# Side-chain replacements in a nanobody directed at a DUF7448 domain-containing protein

The target was a DUF7448 domain-containing protein.

Target sequence, possibly one domain of the protein: MPYENQRELPVLIGQVLAEVTATGDRIDFKTTDGKQYCMLHNQDCCESVSIESIVGDLNDLIGEPILVAEEVSSEGEPPPASEGSEWGGPESFTWTFYKLATRKGYVDIRWYGSSNGYYSESVDFYEILPEA

Starting nanobody (VHH), numbered sequentially rather than by an antibody scheme: EVQLVESGGGVVQPGGSLRLSCAASGSILSALAMAWYRQAPGKQRELVALIASTGITKSADSVKGRFTISRVNAKDTVYLQMNSLRPEDTALYYCYMLYLVHDRLEDYWGQGTLVTVSS

Structure prediction before any mutation:
Amino acid sequence: MPYENQRELPVLIGQVLAEVTATGDRIDFKTTDGKQYCMLHNQDCCESVSIESIVGDLNDLIGEPILVAEEVSSEGEPPPASEGSEWGGPESFTWTFYKLATRKGYVDIRWYGSSNGYYSESVDFYEILPEA
Amino acid sequence: EVQLVESGGGVVQPGGSLRLSCAASGSILSALAMAWYRQAPGKQRELVALIASTGITKSADSVKGRFTISRVNAKDTVYLQMNSLRPEDTALYYCYMLYLVHDRLEDYWGQGTLVTVSS
Repeated sequence: MPYENQRELPVLIGQVLAEVTATGDRIDFKTTDGKQYCMLHNQDCCESVSIESIVGDLNDLIGEPILVAEEVSSEGEPPPASEGSEWGGPESFTWTFYKLATRKGYVDIRWYGSSNGYYSESVDFYEILPEA
Repeated sequence: EVQLVESGGGVVQPGGSLRLSCAASGSILSALAMAWYRQAPGKQRELVALIASTGITKSADSVKGRFTISRVNAKDTVYLQMNSLRPEDTALYYCYMLYLVHDRLEDYWGQGTLVTVSS
């Protein structure tokens, strides 16, 4: 996905979703006025980033205006290398939570990322622009 | 329990302005979202404007550029500034607040304040 198509999750606020589809480690959003967005991790190399869980019912995001759309991440530094470190570099862990709500319900999409500390563990959110 | 009280409605000529206010009482928690809805006779209730907990605002296309939602920081008060009013803005306007309490959504509605735009 092109970098210029990246969006911040709050762009969803006030929009009405027609479809929300989770497929593997990707979530697709389609609005009632035909806009499309996706949430995924663009693999760099050797990191592991995946959807750990989805709390709530994605169908509750459909048919009503989005009132809450927040991204919260918790990036940890690895434990000190003094214990459990066998082969050097720090291990890195990141939780990213996407919090979404309509009047119908609250959904928390929870991503977990890990690496040796040198690769992105982030989740990206893109607008999928129509056509070529 | 949270209770919402709207004020500021009334009768105004086309092109006029009104400012609606809504105060929440009994709340210990900050709202996840605050909004104004409206319902005209014979129509479904529709979202007019919302303000997220982050301060981001959105307005319906029908009022974009004319209505502005705002809140007072650190207070349970939300405003709707309505400018360039049109007869089609005539409706009962409701304050709405959404809370997350013990992992459960709780929403609250005001009783409504009537706005009439007539020539």

All structures and outcomes described here were computed, and none was measured in an experiment.

## CDR1 and CDR3 at target L67 and Y106

The first step was A33Y in the nanobody's CDR1, where the alanine rested against L67 on a target strand. The replacement was strongly disfavored by the calculation. No reliable binding geometry emerged, so the tyrosine's contacts could not be assigned. A site that suited a methyl group probably lacked room for an aromatic ring.

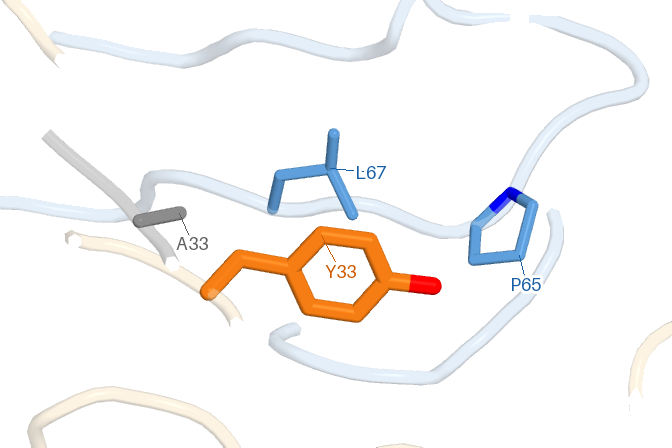
A33Y beside target P65 and L67, with the old side chain in gray, the new one in orange and target residues in blue. Only one of the repeated predictions is pictured each time, with dashes for its possible hydrogen bonds; the description keeps to bonds found in a majority of the models.

L105F altered a CDR3 leucine that lay against target G105 and Y106. The modelled interaction got weaker. Phenylalanine reached the same residues, but nanobody L32 lost its contact with target Y106. The rigid ring may have fitted this surface less well than a branched aliphatic chain, and the starting design remained the running best.

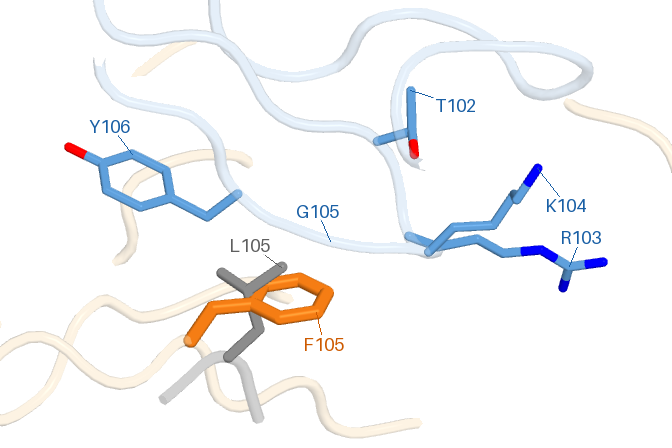
L105F with target T102, R103, K104, G105 and Y106.

Also in CDR3, L100M replaced a leucine that touched target Y106. This change was expected to enhance affinity and was carried forward. Methionine kept the contact with Y106, while nanobody L32 lost its own and nanobody D107 gained a salt bridge to target R103. The flexible thioether chain may have let the loop settle so that these charges could pair.

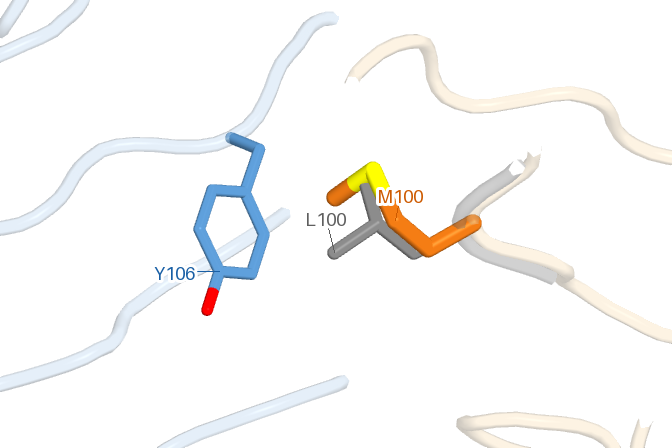
L100M beside target Y106.

## CDR2 at target I13 and the L67–A69 strand

In CDR2, A52M lengthened a side chain that only grazed target I13 and L67. The replacement was computed to be favorable and joined L100M in the running best. Methionine made contact with target I13, V68 and A69, plausibly filling a nonpolar space between the loop and the strand. That gain apparently outweighed the loss of nanobody L32's contact with target V68 and of the hydrogen bond from nanobody S53 to target E70.

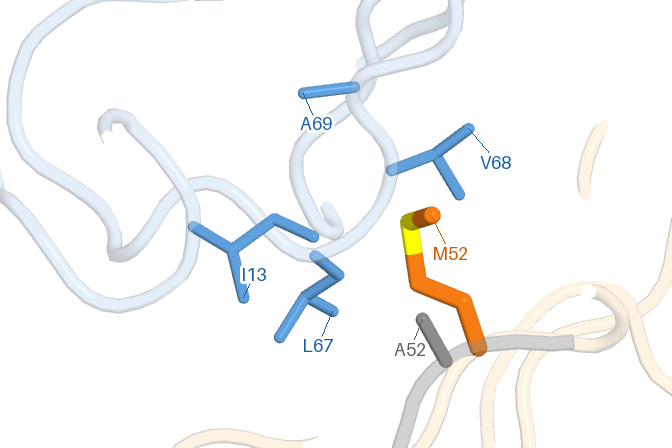
A52M among target I13, L67, V68 and A69.

## CDR3 and CDR1 at target R103 and Y106

The next step, D107Y, exchanged the CDR3 aspartate that formed the salt bridge with target R103. It was predicted to be highly damaging, and the variant could not be placed on the target with confidence. Tyrosine removed the negative charge facing the arginine and added considerable bulk, either of which could have contributed.

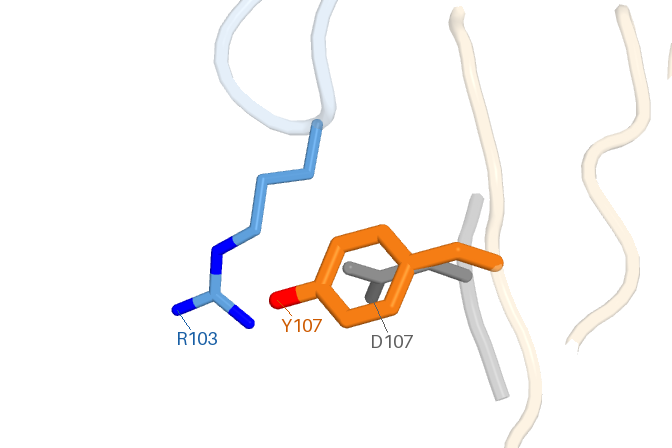
D107Y beside target R103.

L32F changed a CDR1 leucine that, in the running best, was again in contact with target Y106. The modelled interaction became much weaker. Phenylalanine touched both V68 and Y106 of the target, and nanobody L47 gained a contact with target L67. These added contacts did not explain the result, and the leucine was retained.

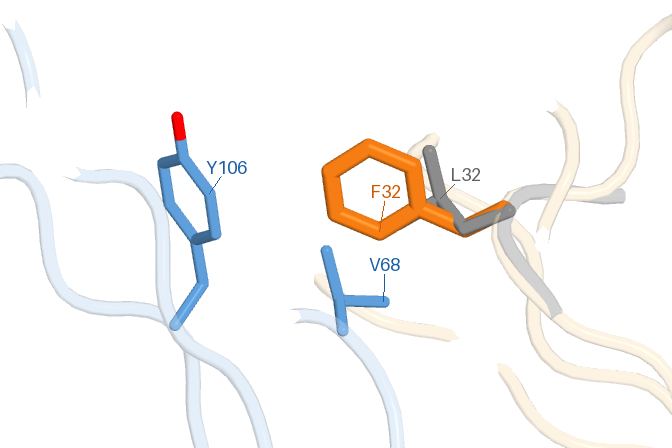
L32F with target V68 and Y106.

## CDR2 around the target's I13 loop

K58N replaced a CDR2 lysine lying against target I13. The calculation favored it, and the running best now carried L100M, A52M and K58N. Asparagine maintained the contact with I13 and no other contacts changed, leaving no clear structural explanation. A shorter, neutral side chain may simply have been easier to accommodate beside a hydrophobic residue.

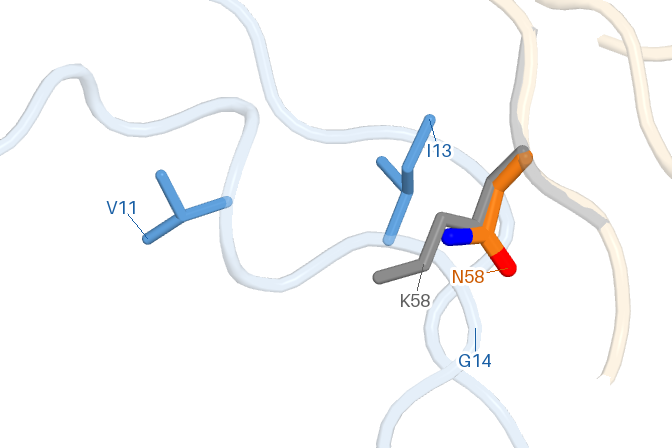
K58N near target V11, I13 and G14.

The CDR2 leucine changed in L50Y touched both I13 and L67 of the target. This replacement was expected to reduce affinity sharply. The prediction gave no dependable arrangement of the complex. Tyrosine was probably too large, or its hydroxyl too polar, for a position between two aliphatic side chains.

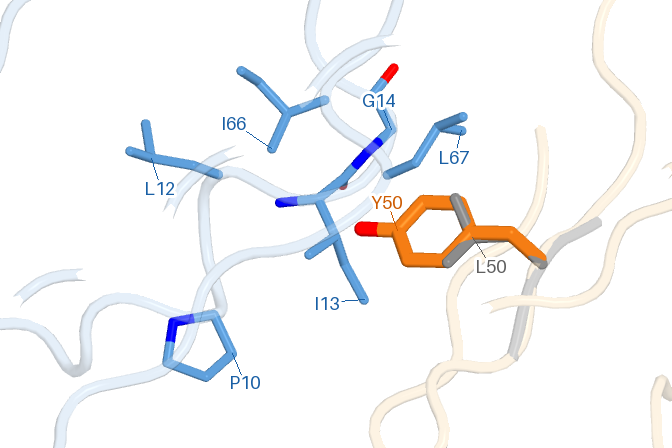
L50Y superimposed on the earlier design's pose, with target P10, L12, I13, G14, I66 and L67.

M52A restored the starting residue at the CDR2 position where methionine contacted target I13, V68 and A69. The reversion was computed to be unfavorable. Alanine once more only brushed target I13 and L67, and nanobody L32 and L50 lost their contacts with target Y106 and L67, respectively. Nanobody S53 regained its hydrogen bond to target E70, while nanobody I56 touched target I13 and nanobody N58 hydrogen-bonded to its backbone. These gains seemed unable to substitute for the nonpolar bulk of methionine, which was kept.

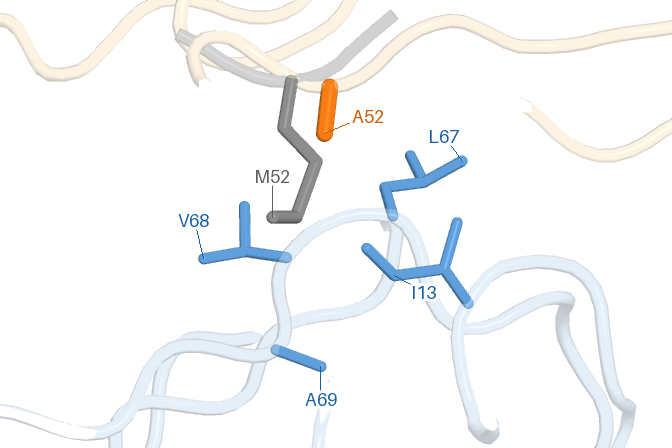
M52A among target I13, L67, V68 and A69.

## CDR3 across target L67, R103 and Y106

At the base of CDR3, Y96D replaced a tyrosine that lay against target L67 and R103. The calculation strongly disfavored the change and yielded no trustworthy model of the complex. Although aspartate can pair with arginine, it offers little nonpolar surface, and here it would probably have left L67 uncovered and next to a charge.

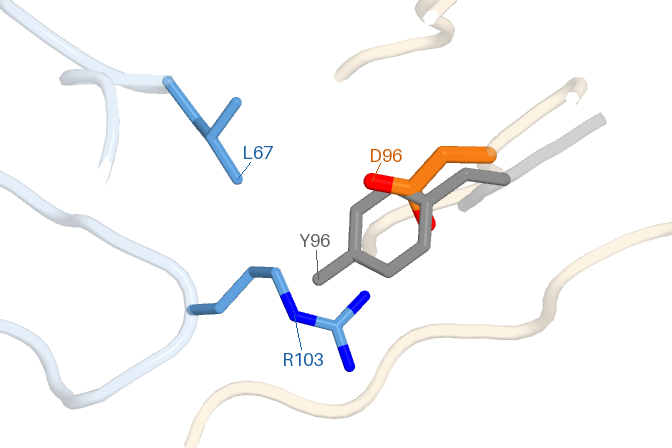
Y96D with target L67 and R103.

M100D put an acidic residue where the CDR3 methionine met target Y106. A large reduction in affinity was expected. Aspartate formed a salt bridge with target K99 in place of the Y106 contact, and nanobody N58 hydrogen-bonded to the backbone of target I13. Meanwhile, nanobody L32 and T54 lost their contacts with target Y106 and E70, respectively. Nonpolar cover for the Y106 ring, which both leucine and methionine had supplied, appeared to matter more than the new ion pair.

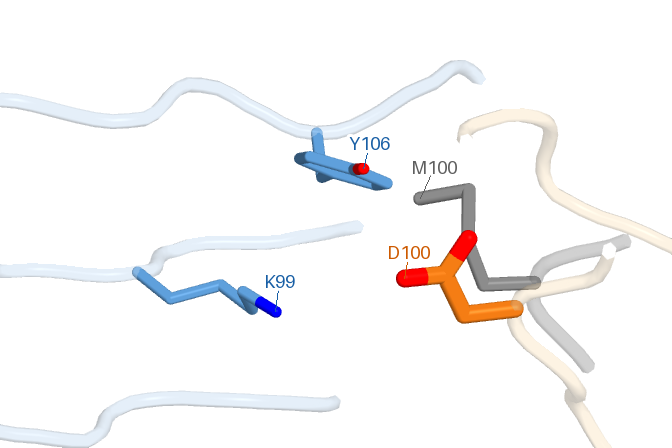
M100D with target K99 and Y106.

D107Q substituted a neutral amide for the CDR3 carboxylate paired with target R103. The modelled interaction weakened. Glutamine lay against R103 and hydrogen-bonded to its backbone, and nanobody N58 gained a hydrogen bond to the backbone of target I13. Neutral polar contacts apparently made up for only part of what the salt bridge had provided.

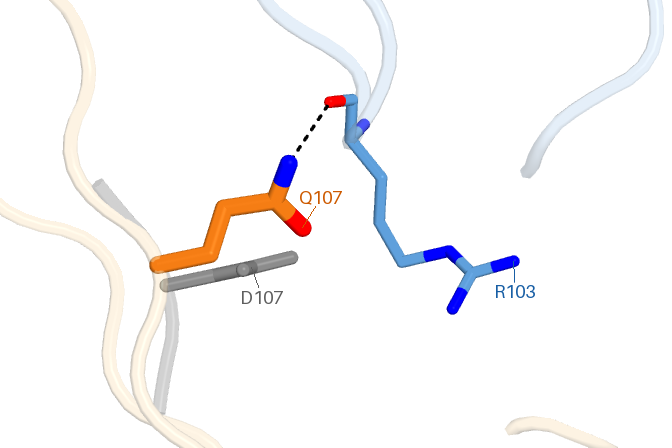
D107Q beside target R103.

L105Y revisited the CDR3 leucine that covered target G105 and Y106. The replacement was predicted to be severely damaging. Tyrosine hydrogen-bonded to the backbone of target T102 and R103 and rested against R103 and Y106, and nanobody framework residue Y37 also reached R103. However, nanobody D107 lost its salt bridge and nanobody L98 lost contact with target L67. The new hydrogen bonds seemed to come at the expense of more valuable interactions.

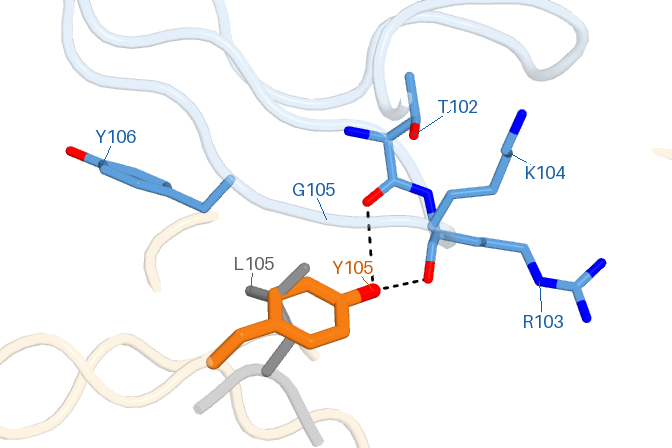
L105Y with target T102, R103, K104, G105 and Y106.

In L105H, the same leucine, still against target G105 and Y106, gave way to histidine. This step was disfavored by the calculation. Histidine touched G105 and hydrogen-bonded to the backbone of target R103, but it no longer contacted Y106, and nanobody L98 again parted from target L67. Together with phenylalanine and tyrosine, it suggested that a flat ring at this position disturbed neighboring hydrophobic contacts.

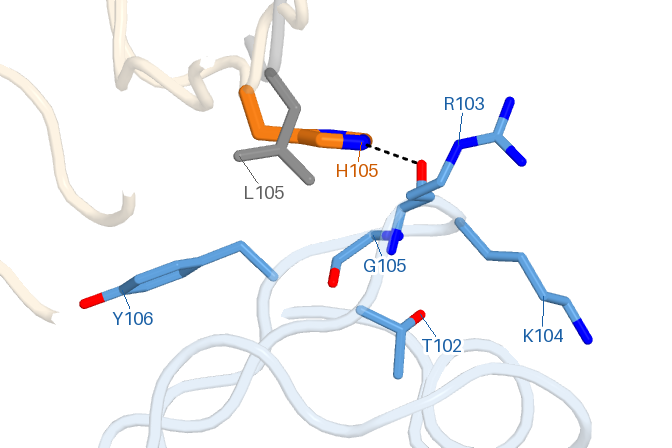
L105H with target T102, R103, K104, G105 and Y106.

Y96R introduced a basic residue in place of the CDR3 tyrosine spanning target L67 and R103. It was computed to be highly unfavorable, and the nanobody's placement became uncertain. As with aspartate, loss of the aromatic surface was a likely cause, perhaps compounded here by repulsion from R103.

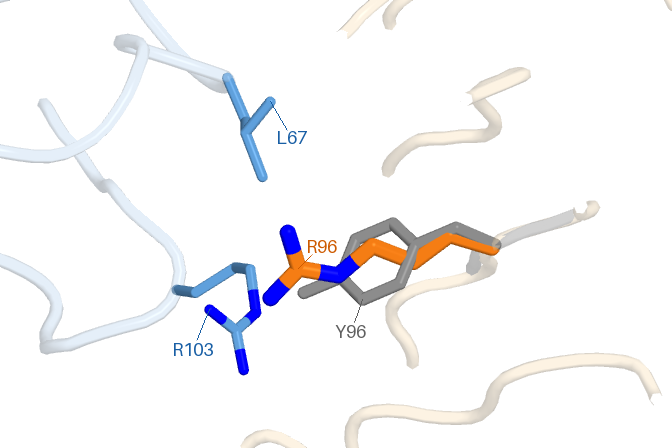
Y96R superimposed on the earlier design's pose, with target L67 and R103.

D107Y was then repeated in the design that now included K58N, with the nanobody aspartate still paired to target R103. Once again the replacement was expected to reduce affinity greatly, and no reliable complex was obtained. Tyrosine and glutamine both lacked the charge, so the poorer showing of tyrosine may have reflected its size and rigidity.

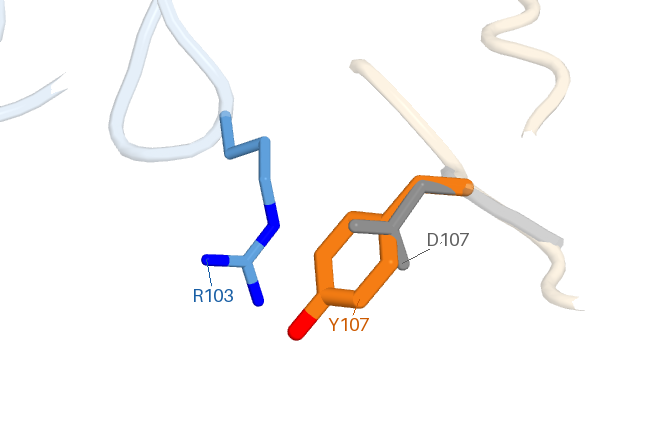
D107Y overlaid on the earlier design's pose, beside target R103.

Y96Q placed an uncharged polar side chain where the CDR3 tyrosine met target L67 and R103. The change was predicted to be very damaging and left the binding geometry unresolved. Since acidic, basic and neutral replacements had all fared poorly, the missing ring was a more plausible common cause than charge.

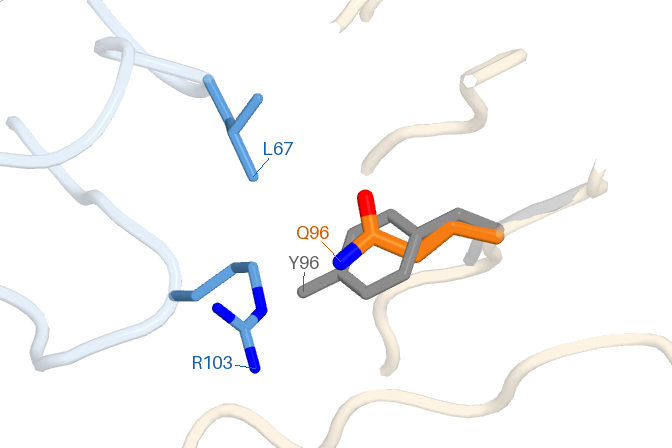
Y96Q overlaid on the earlier design's pose, with target L67 and R103.

## The interface as a whole

The best design overall combined A52M, K58N and L100M, and its modelled interaction was much stronger than that of the starting nanobody. Its interface was predicted with confidence.

Final sequence: EVQLVESGGGVVQPGGSLRLSCAASGSILSALAMAWYRQAPGKQRELVALIMSTGITNSADSVKGRFTISRVNAKDTVYLQMNSLRPEDTALYYCYMLYMVHDRLEDYWGQGTLVTVSS

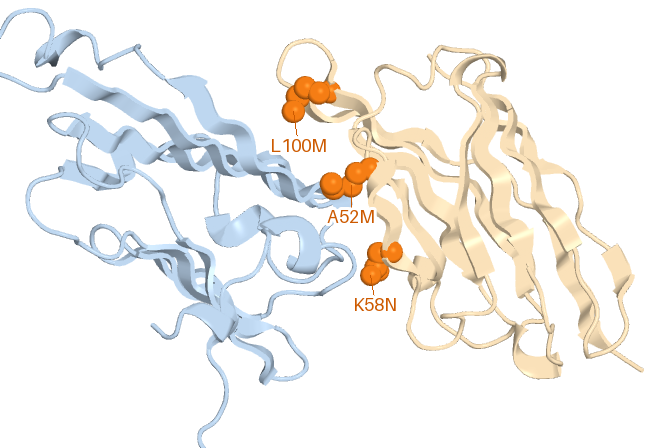
The whole final complex, with the target in pale blue, the nanobody in pale orange and side chains that differ from the start as orange spheres.

The predictions favored a largely hydrophobic binding surface over target I13, the L67–A69 strand and Y106, together with a negative charge facing target R103. Nanobody A33, L47, L50, Y96 and L98 surrounded target L67. Within that group, the preferred side chains were small at position 33, aliphatic at 50 and aromatic at 96, although tyrosine was the only ring examined there. Near target I13, the calculation favored a long nonpolar residue at nanobody position 52 and neutral asparagine over lysine at 58. Target Y106 was best served by nanobody L32, M100 and L105, and target R103 by the carboxylate of nanobody D107, with nanobody Y96 and W109 alongside.

The predictions argued against aromatic rings at nanobody positions 32, 33, 50, 105 and 107, against nonaromatic polar residues at 96, against an acid at 100 and against neutralizing 107. They favored preserving well-fitted nonpolar contacts and the salt bridge to target R103 over trading them for new hydrogen bonds or ion pairs.